The starting design was a nanobody that sat against holo-[acyl-carrier-protein] synthase from Paenibacillaceae, meeting it with all three CDR loops.

Target sequence: MIIGIGTDLVEIARMRKMLAGSTAARFLERILTPQERELAEQRRGRLAEFAAGRFAAKEAIVKAIGCGIGKQIGFQDVEVLPDPLGKPVCRVAEAALERAGLNGSNHRIHISITHTDSMAAAYAIVEQL

Starting nanobody: QVQLVESGGGLVQAGGSLRLSCAASGRTSSIISMGWFRQAPGKEREFVAAISLFSTAIYYADSVKGRFTISRDNAKNTVYLQMNSLKPEDTAVYYCAASEGMPASMMSGLNLYWGQGTQVTVSS

The two are predicted to dock like this:
Amino acid sequence: MIIGIGTDLVEIARMRKMLAGSTAARFLERILTPQERELAEQRRGRLAEFAAGRFAAKEAIVKAIGCGIGKQIGFQDVEVLPDPLGKPVCRVAEAALERAGLNGSNHRIHISITHTDSMAAAYAIVEQL
Amino acid sequence: QVQLVESGGGLVQAGGSLRLSCAASGRTSSIISMGWFRQAPGKEREFVAAISLFSTAIYYADSVKGRFTISRDNAKNTVYLQMNSLKPEDTAVYYCAASEGMPASMMSGLNLYWGQGTQVTVSS
């Protein structure tokens, strides 16, 4: 049963402007997990697109979960890494799911990320098993 | 290095509406989200609403969902809070907040820039 859907859009130019500024490293440390930052190193020529996609995906996931403010799932609680076929796969820390009233054995989160030259878009679906 | 100026507060009867504005100035290019908090006398400051400056993300406290609408004008570095169907319980000082490191979903009071606040009083 689908219990939540979320979408988000991010302007890549706005992300590029942030990444060109003096606070870029601090920003990336806040929105990307360590493993995602390692992946970003492999994508240096497309960092703004990569970061915009991950930002959009994590916001879409939070929207799809629909938790209240006191049950927040932070950007470090969500990790999006490719599977062996290159498909982005979401993992949310178990403690964060519990704060949102979910658990990994009863819920699955599906995501898709796409972009144009100007926009990154992400979709998230929360499925209750 | 970021200045936030709220406006639009005042006295209104229950069931009425107000629109708050918050204009940001200074080093605004590093701001990724903005929002509203409120503090009633003798109570802790509480979250009201937040909006992303990067994406379409918007978040509301449960107590204001369906009555309040947050919006933005990025060209003016301004966010707005349209408050409809006001209740006496909405009486508070409303503070604008901005974050350079926290997305809208995570605005929690730490590492935020704050305005001076604007009083909203809802009479019964």

Residues are numbered sequentially along each chain, not by an antibody scheme. All structures and effects on binding here are a prediction model's presumably reasonable guesses, not measurements.

In CDR2, Phe54 lay among the target's Arg14, Met18, Phe27 and Phe55, while the binder's Ser55 and Thr56 hydrogen-bonded to Asp8 on a target strand. Ile32 of CDR1 rested on target Phe27. In CDR3, Glu100 formed a salt bridge with target Arg26, and Pro103 leaned on target Phe75.

The first mutant combined Ser29 to Asn, Ser30 to Ala and Thr56 to Ile. Both CDR1 serines had grazed target Met18, and Thr56 had bonded to target Asp8. Modeling suggested that, upon these mutations, the binder lost much of its affinity. It could not be placed reliably on the target, and no single mutation could be blamed.

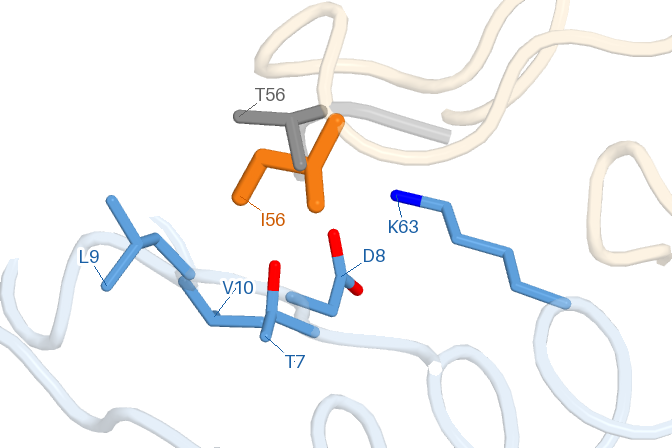
Thr56 to Ile, overlaid on the earlier pose, with the old side chain gray, the new one orange, and target residues including Asp8, Leu9 and Lys63 blue. Only one of the repeated predictions is pictured each time, with dashes for its possible hydrogen bonds; some don't hold up in repeat predictions, and the text doesn't count them.

Leu53 to Gln changed a CDR2 residue whose backbone hydrogen-bonded to target Arg14. What it produced in the prediction was far weaker binding, with no dependable pose. Glutamine has the same backbone, so that bond did not explain the loss; perhaps leucine helped to shape the loop.

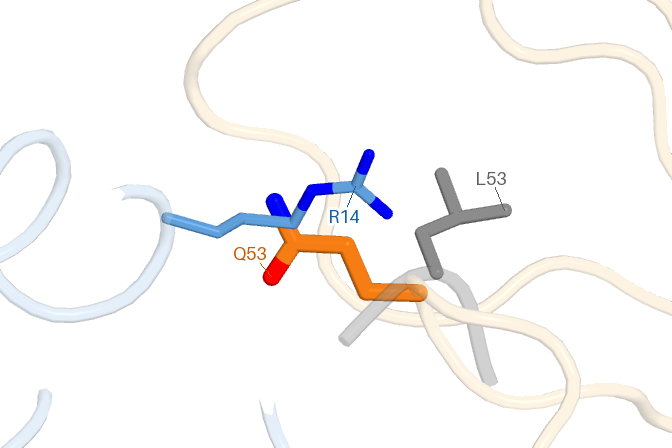
Leu53 to Gln, overlaid on the earlier pose beside target Arg14.

Thr56 to Val swapped the hydroxyl that bonded to target Asp8 for a methyl group. Predicted binding strength for this mutant was higher than for the starting design, and it became the current lead. Valine kept the backbone bond to Asp8, lay against target Leu9 and made a backbone-to-backbone hydrogen bond with it. New backbone bonds also ran from binder Ala57 to target Asp8, and from binder Ala104 and Ser105 to target Glu59. A nonpolar side chain of threonine's size probably let CDR2 settle along the target strand.

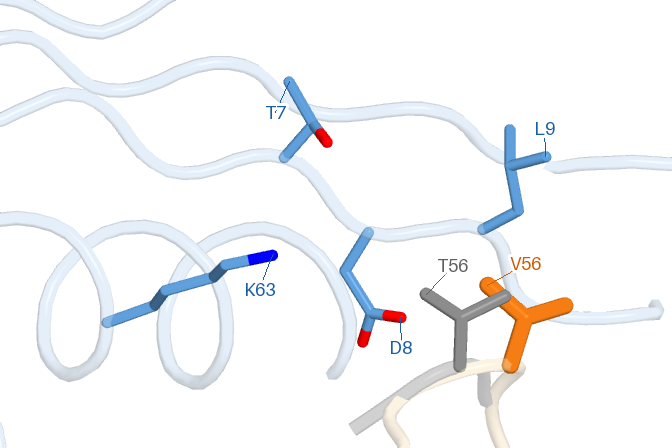
Thr56 to Val, with target Thr7, Asp8, Leu9 and Lys63.

Ser29 to Met, Gly101 to Tyr and Ser108 to Thr came next. In the current lead, the serines hydrogen-bonded to target Thr23 and Gln72 respectively, and Gly101 skimmed target Gly74 and Phe75. Once these mutations were introduced, the nanobody became a far weaker binder in the model. No trustworthy pose emerged. Tyrosine may have crowded CDR3, but its effect was not isolated.

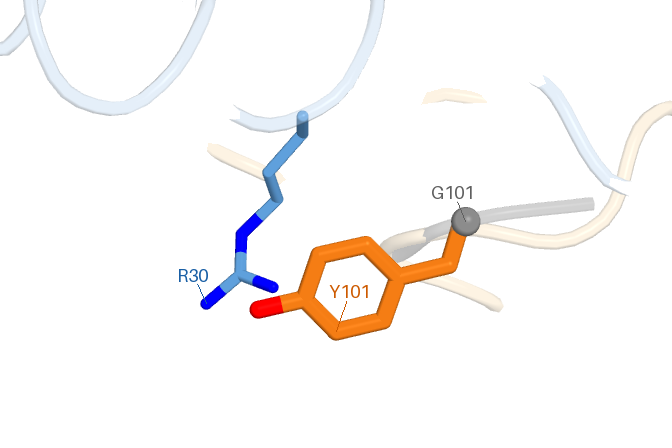
Gly101 to Tyr, overlaid on the earlier pose near target Arg30.

Another mutant joined Ser29 to Arg, Phe54 to Val and Glu100 to Asn. Ser29 had bonded to target Thr23, Phe54 had filled the patch around target Met18 and Phe27, and Glu100 by now paired with target Arg30. When this set was modeled, it appeared to impair binding severely, leaving the binder's position uncertain. Losing an aromatic ring and a salt bridge together was a plausible cause.

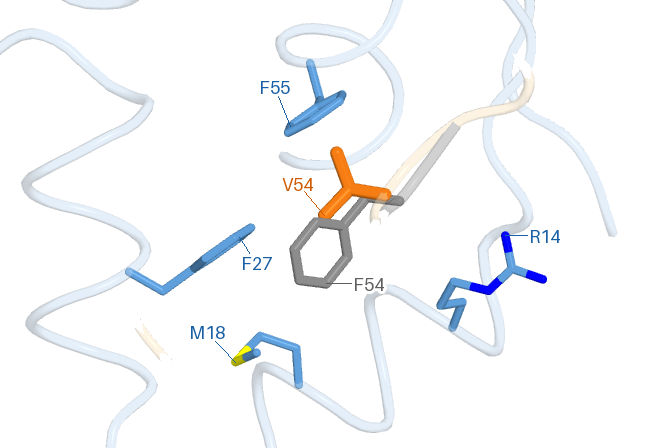
Phe54 to Val, overlaid on the earlier pose among target Arg14, Met18, Phe27 and Phe55.

Val56 to Arg altered the residue lying along target Asp8 and Leu9. Modeling suggested a large loss of affinity, and gave no reliable pose. Although target Asp8 and Glu11 offered negative charge nearby, a long, charged side chain presumably fitted the strand less well than compact valine.

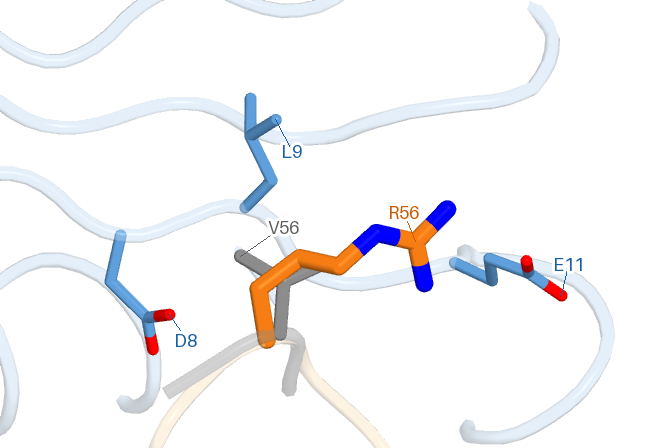
Val56 to Arg, with target Asp8, Leu9 and Glu11.

Ser29 to Glu replaced the serine that hydrogen-bonded to target Thr23. What this produced was weaker predicted binding. Glutamate touched Thr23 without the hydrogen bond, and the binder's Ala57 and Ser105 lost their contacts with target Glu59. The longer side chain may have nudged the whole binder.

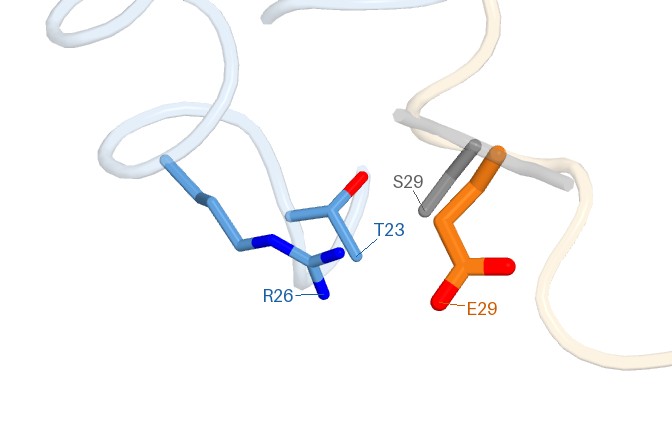
Ser29 to Glu, with target Thr23 and Arg26.

Ser29 to Asp, Glu100 to Asp and Met102 to Phe changed residues that met target Thr23, Arg30 and Gln72 respectively. Computed binding strength seemed higher than for the current lead, and all three mutations were carried forward. Asp29 rested against Thr23, Asp100 kept the salt bridge to Arg30, and Phe102 reached target Lys58, Glu59, Val62 and Ile73 through Phe75. Binder Ile32 gained contact with target Arg30, and binder Ser105 bonded to the backbone of target Ile73, though some contacts elsewhere lapsed. Filling the site beside target Val62 and Phe75 may have helped, but the credit could not be divided.

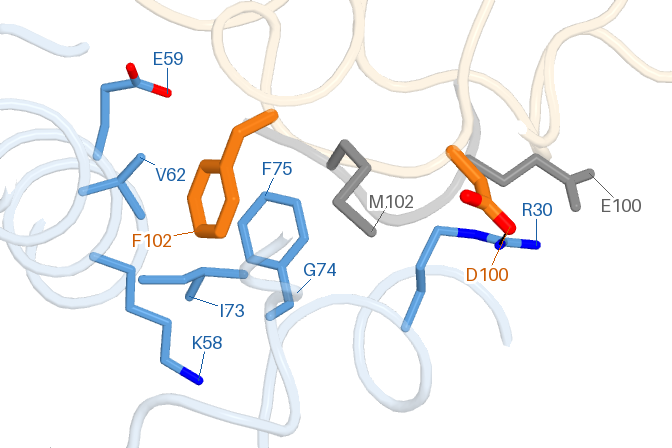
Met102 to Phe and Glu100 to Asp, with target residues including Arg30, Glu59, Val62 and Phe75.

The next mutant carried Ser52 to Thr, Tyr59 to Asn and Pro103 to Phe. Ser52 had brushed target Phe55, while Tyr59 hydrogen-bonded to target Glu59 and Pro103 lay against it. With these introduced, the nanobody was predicted to become a weaker binder. Thr52 only grazed target Arg14, Asn59 had no lasting partner, and Phe103 made a backbone bond to Glu59. Despite gains elsewhere, binder Ile32 came away from target Phe27 and Arg30, and binder Ser55 from target Phe55, which suggested a poorer fit on the helices.

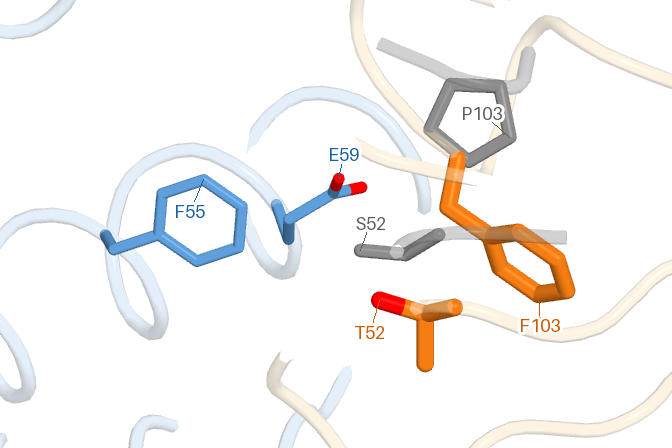
Pro103 to Phe and Ser52 to Thr, with target Phe55 and Glu59.

Ser30 to Tyr, Ile32 to Lys and Met107 to Leu followed. Ile32 had nestled among target Phe27, Arg30, Phe55 and Phe75, whereas Ser30 lightly touched target Arg30, and Met107 target Cys67 and Ile69. The modeled combination appeared to impair binding greatly, and no convincing pose remained. A lysine among aromatic rings and next to an arginine was the likeliest problem, though it was not tested alone.

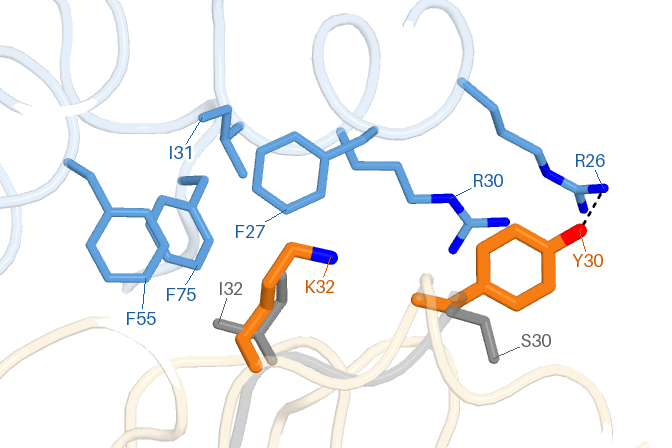
Ile32 to Lys and Ser30 to Tyr, with target residues including Phe27, Arg30, Phe55 and Phe75.

Ile58 to Thr, Phe102 to Met and Ala104 to Ser were made together. Ile58 had no consistent contact, Phe102 occupied the site by target Val62 and Phe75, and Ala104 skimmed target Val62 and Cys67. Modeling suggested that the binder gained affinity, and this mutant became the current lead. Thr58 just reached target Lys63, and Ser104 settled against Cys67. Met102 stayed with target Lys58, Glu59, Val62 and Phe75 instead of returning to target Gln72, so that site apparently did not require a ring. The closer fit at Cys67 may have contributed, but no mutation was isolated.

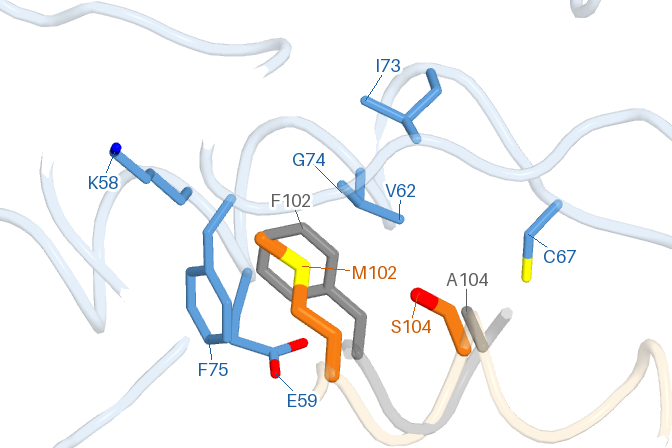
Phe102 to Met and Ala104 to Ser, with target residues including Glu59, Val62, Cys67 and Phe75.

Met107 to Phe changed a CDR3 residue in glancing contact with target Cys67, Gly68 and Ile69. What it produced in the model was weaker binding. The ring lay on target Gly70 and Lys71 and other contacts appeared, but binder Ser104 left Cys67. The loop probably shifted to accommodate the ring, at a cost that the new contacts did not repay.

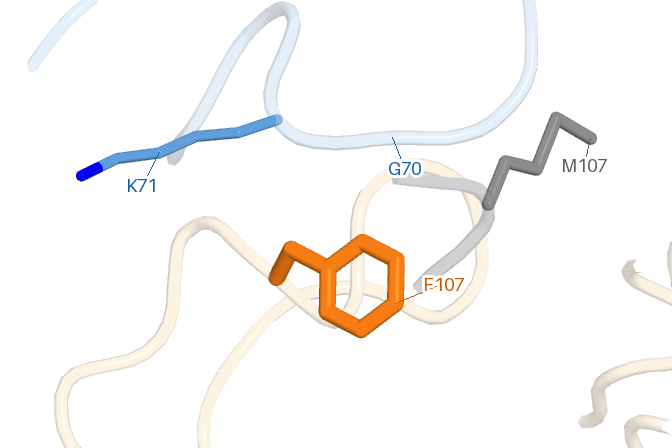
Met107 to Phe near target Gly70 and Lys71, with the earlier binder overlaid on the new pose.

Ser52 to Arg, Val56 to Ala and Ser105 to Glu formed the next mutant. Val56 had lain along target Asp8 and Leu9, Ser52 had brushed target Phe55, and Ser105 target Gln72 through Gly74. Predicted binding strength was far lower than for the current lead. Without a reliable pose the cause was unclear, though two new charges and reduced packing on the strand were both candidates.

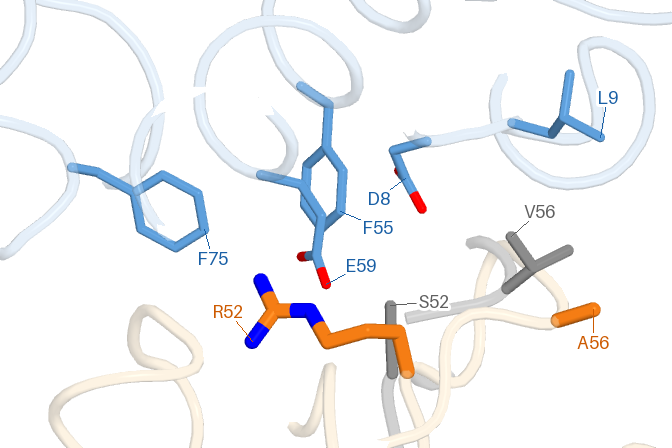
Ser52 to Arg and Val56 to Ala, with target Asp8, Leu9, Phe55, Glu59 and Phe75.

Ser30 to Ile, Phe54 to Gly and Thr58 to Arg were then combined. Phe54 had sat among target Arg14, Met18, Phe27 and Phe55, while Ser30 and Thr58 grazed target Arg30 and Lys63 respectively. Once these were introduced, the nanobody became a much weaker binder in the prediction. Ile30 still only grazed Arg30, Arg58 found no steady partner, and Gly54 scarcely met the target. The binder's Asp29, Val56 and Ser104 also lost contacts. Emptying the space that the ring had filled probably loosened the wider interface.

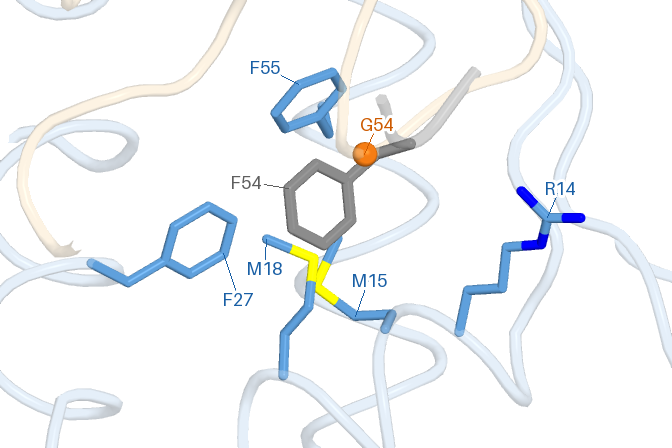
Phe54 to Gly, with target Arg14, Met15, Met18, Phe27 and Phe55.

Another mutant paired Arg27 to Ser with Val56 to Phe and Ser105 to Gly. Arg27 had stood near the like-charged target Arg26, Val56 along target Asp8 and Leu9, and Ser105 loosely by target Gln72 through Gly74. As modeled, the set appeared to impair binding sharply. Ser27 made no stable contact and Gly105 hardly any. Phe56 kept the backbone bonds and reached target Leu9, Glu11 and Met119, but binder Ser104 lost target Cys67. Bulk at the strand or a more flexible CDR3 may have outweighed any relief from repulsion.

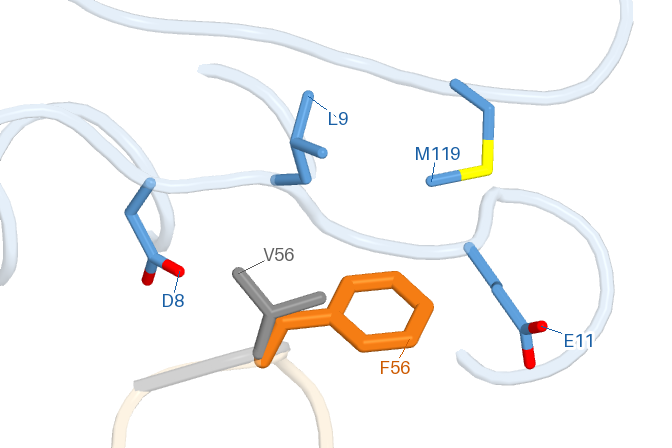
Val56 to Phe, with target Asp8, Leu9, Glu11 and Met119.

Val56 to Leu, Ser104 to Ala and Ser105 to Leu changed residues lying, respectively, along target Asp8 and Leu9, against target Cys67, and loosely by target Gln72 through Gly74. Modeling suggested that the binder lost affinity. Leu56 kept the backbone bonds and contact with Leu9, and Leu105 lay more firmly on its stretch, but Ala104 merely grazed target Val62. Lost packing at target Asp8 and Cys67 could have been responsible.

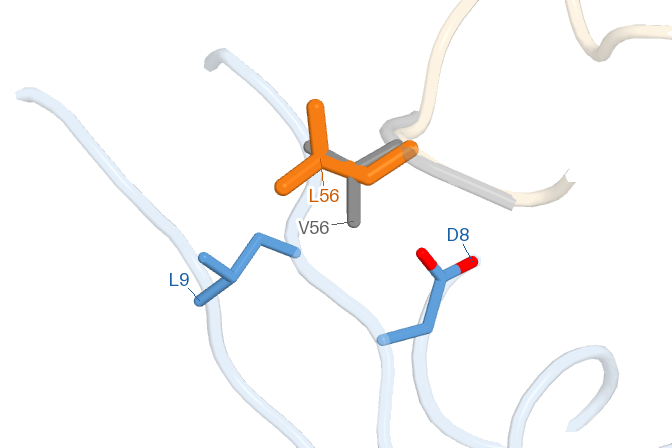
Val56 to Leu, with target Asp8 and Leu9.

The best design overall was the lead reached with Ile58 to Thr, Phe102 to Met and Ala104 to Ser. It also carried Ser29 to Asp, Thr56 to Val and Glu100 to Asp, and its position 102 was back to the original methionine. It was predicted to bind far better than the start, with a confidently modeled interface.

Final nanobody: QVQLVESGGGLVQAGGSLRLSCAASGRTDSIISMGWFRQAPGKEREFVAAISLFSVATYYADSVKGRFTISRDNAKNTVYLQMNSLKPEDTAVYYCAASDGMPSSMMSGLNLYWGQGTQVTVSS

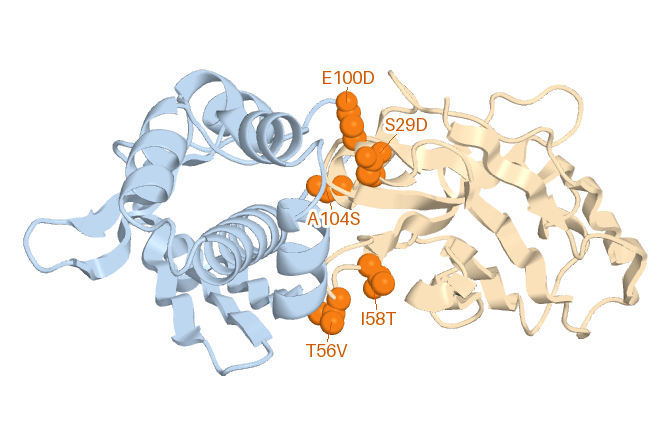
The final complex, with the target pale blue, the binder pale orange, and side chains that differ from the start as orange spheres.

The predictions favored a binder that covered the target's nonpolar helical patch with an aromatic Phe54 and an aliphatic Ile32, and that paired its CDR2 backbone with the strand at target Asp8 and Leu9. Compact, nonpolar valine suited binder position 56, and was the only gain traced to a single mutation. In CDR3 they favored an acidic residue at 100 facing target Arg30, methionine or phenylalanine at 102 beside target Val62 and Phe75, and a small serine at 104 against target Cys67, although these preferences came from combined mutations.

On the evidence of single mutations, the predictions argued against Glu at binder position 29, Gln at 53, Arg at 56 and Phe at 107. Less directly, they argued against shrinking Phe54, putting a charge at 32, or moving away from valine's size at 56. Extra contacts from a larger side chain did not in themselves raise predicted affinity, particularly where established contacts were lost in exchange.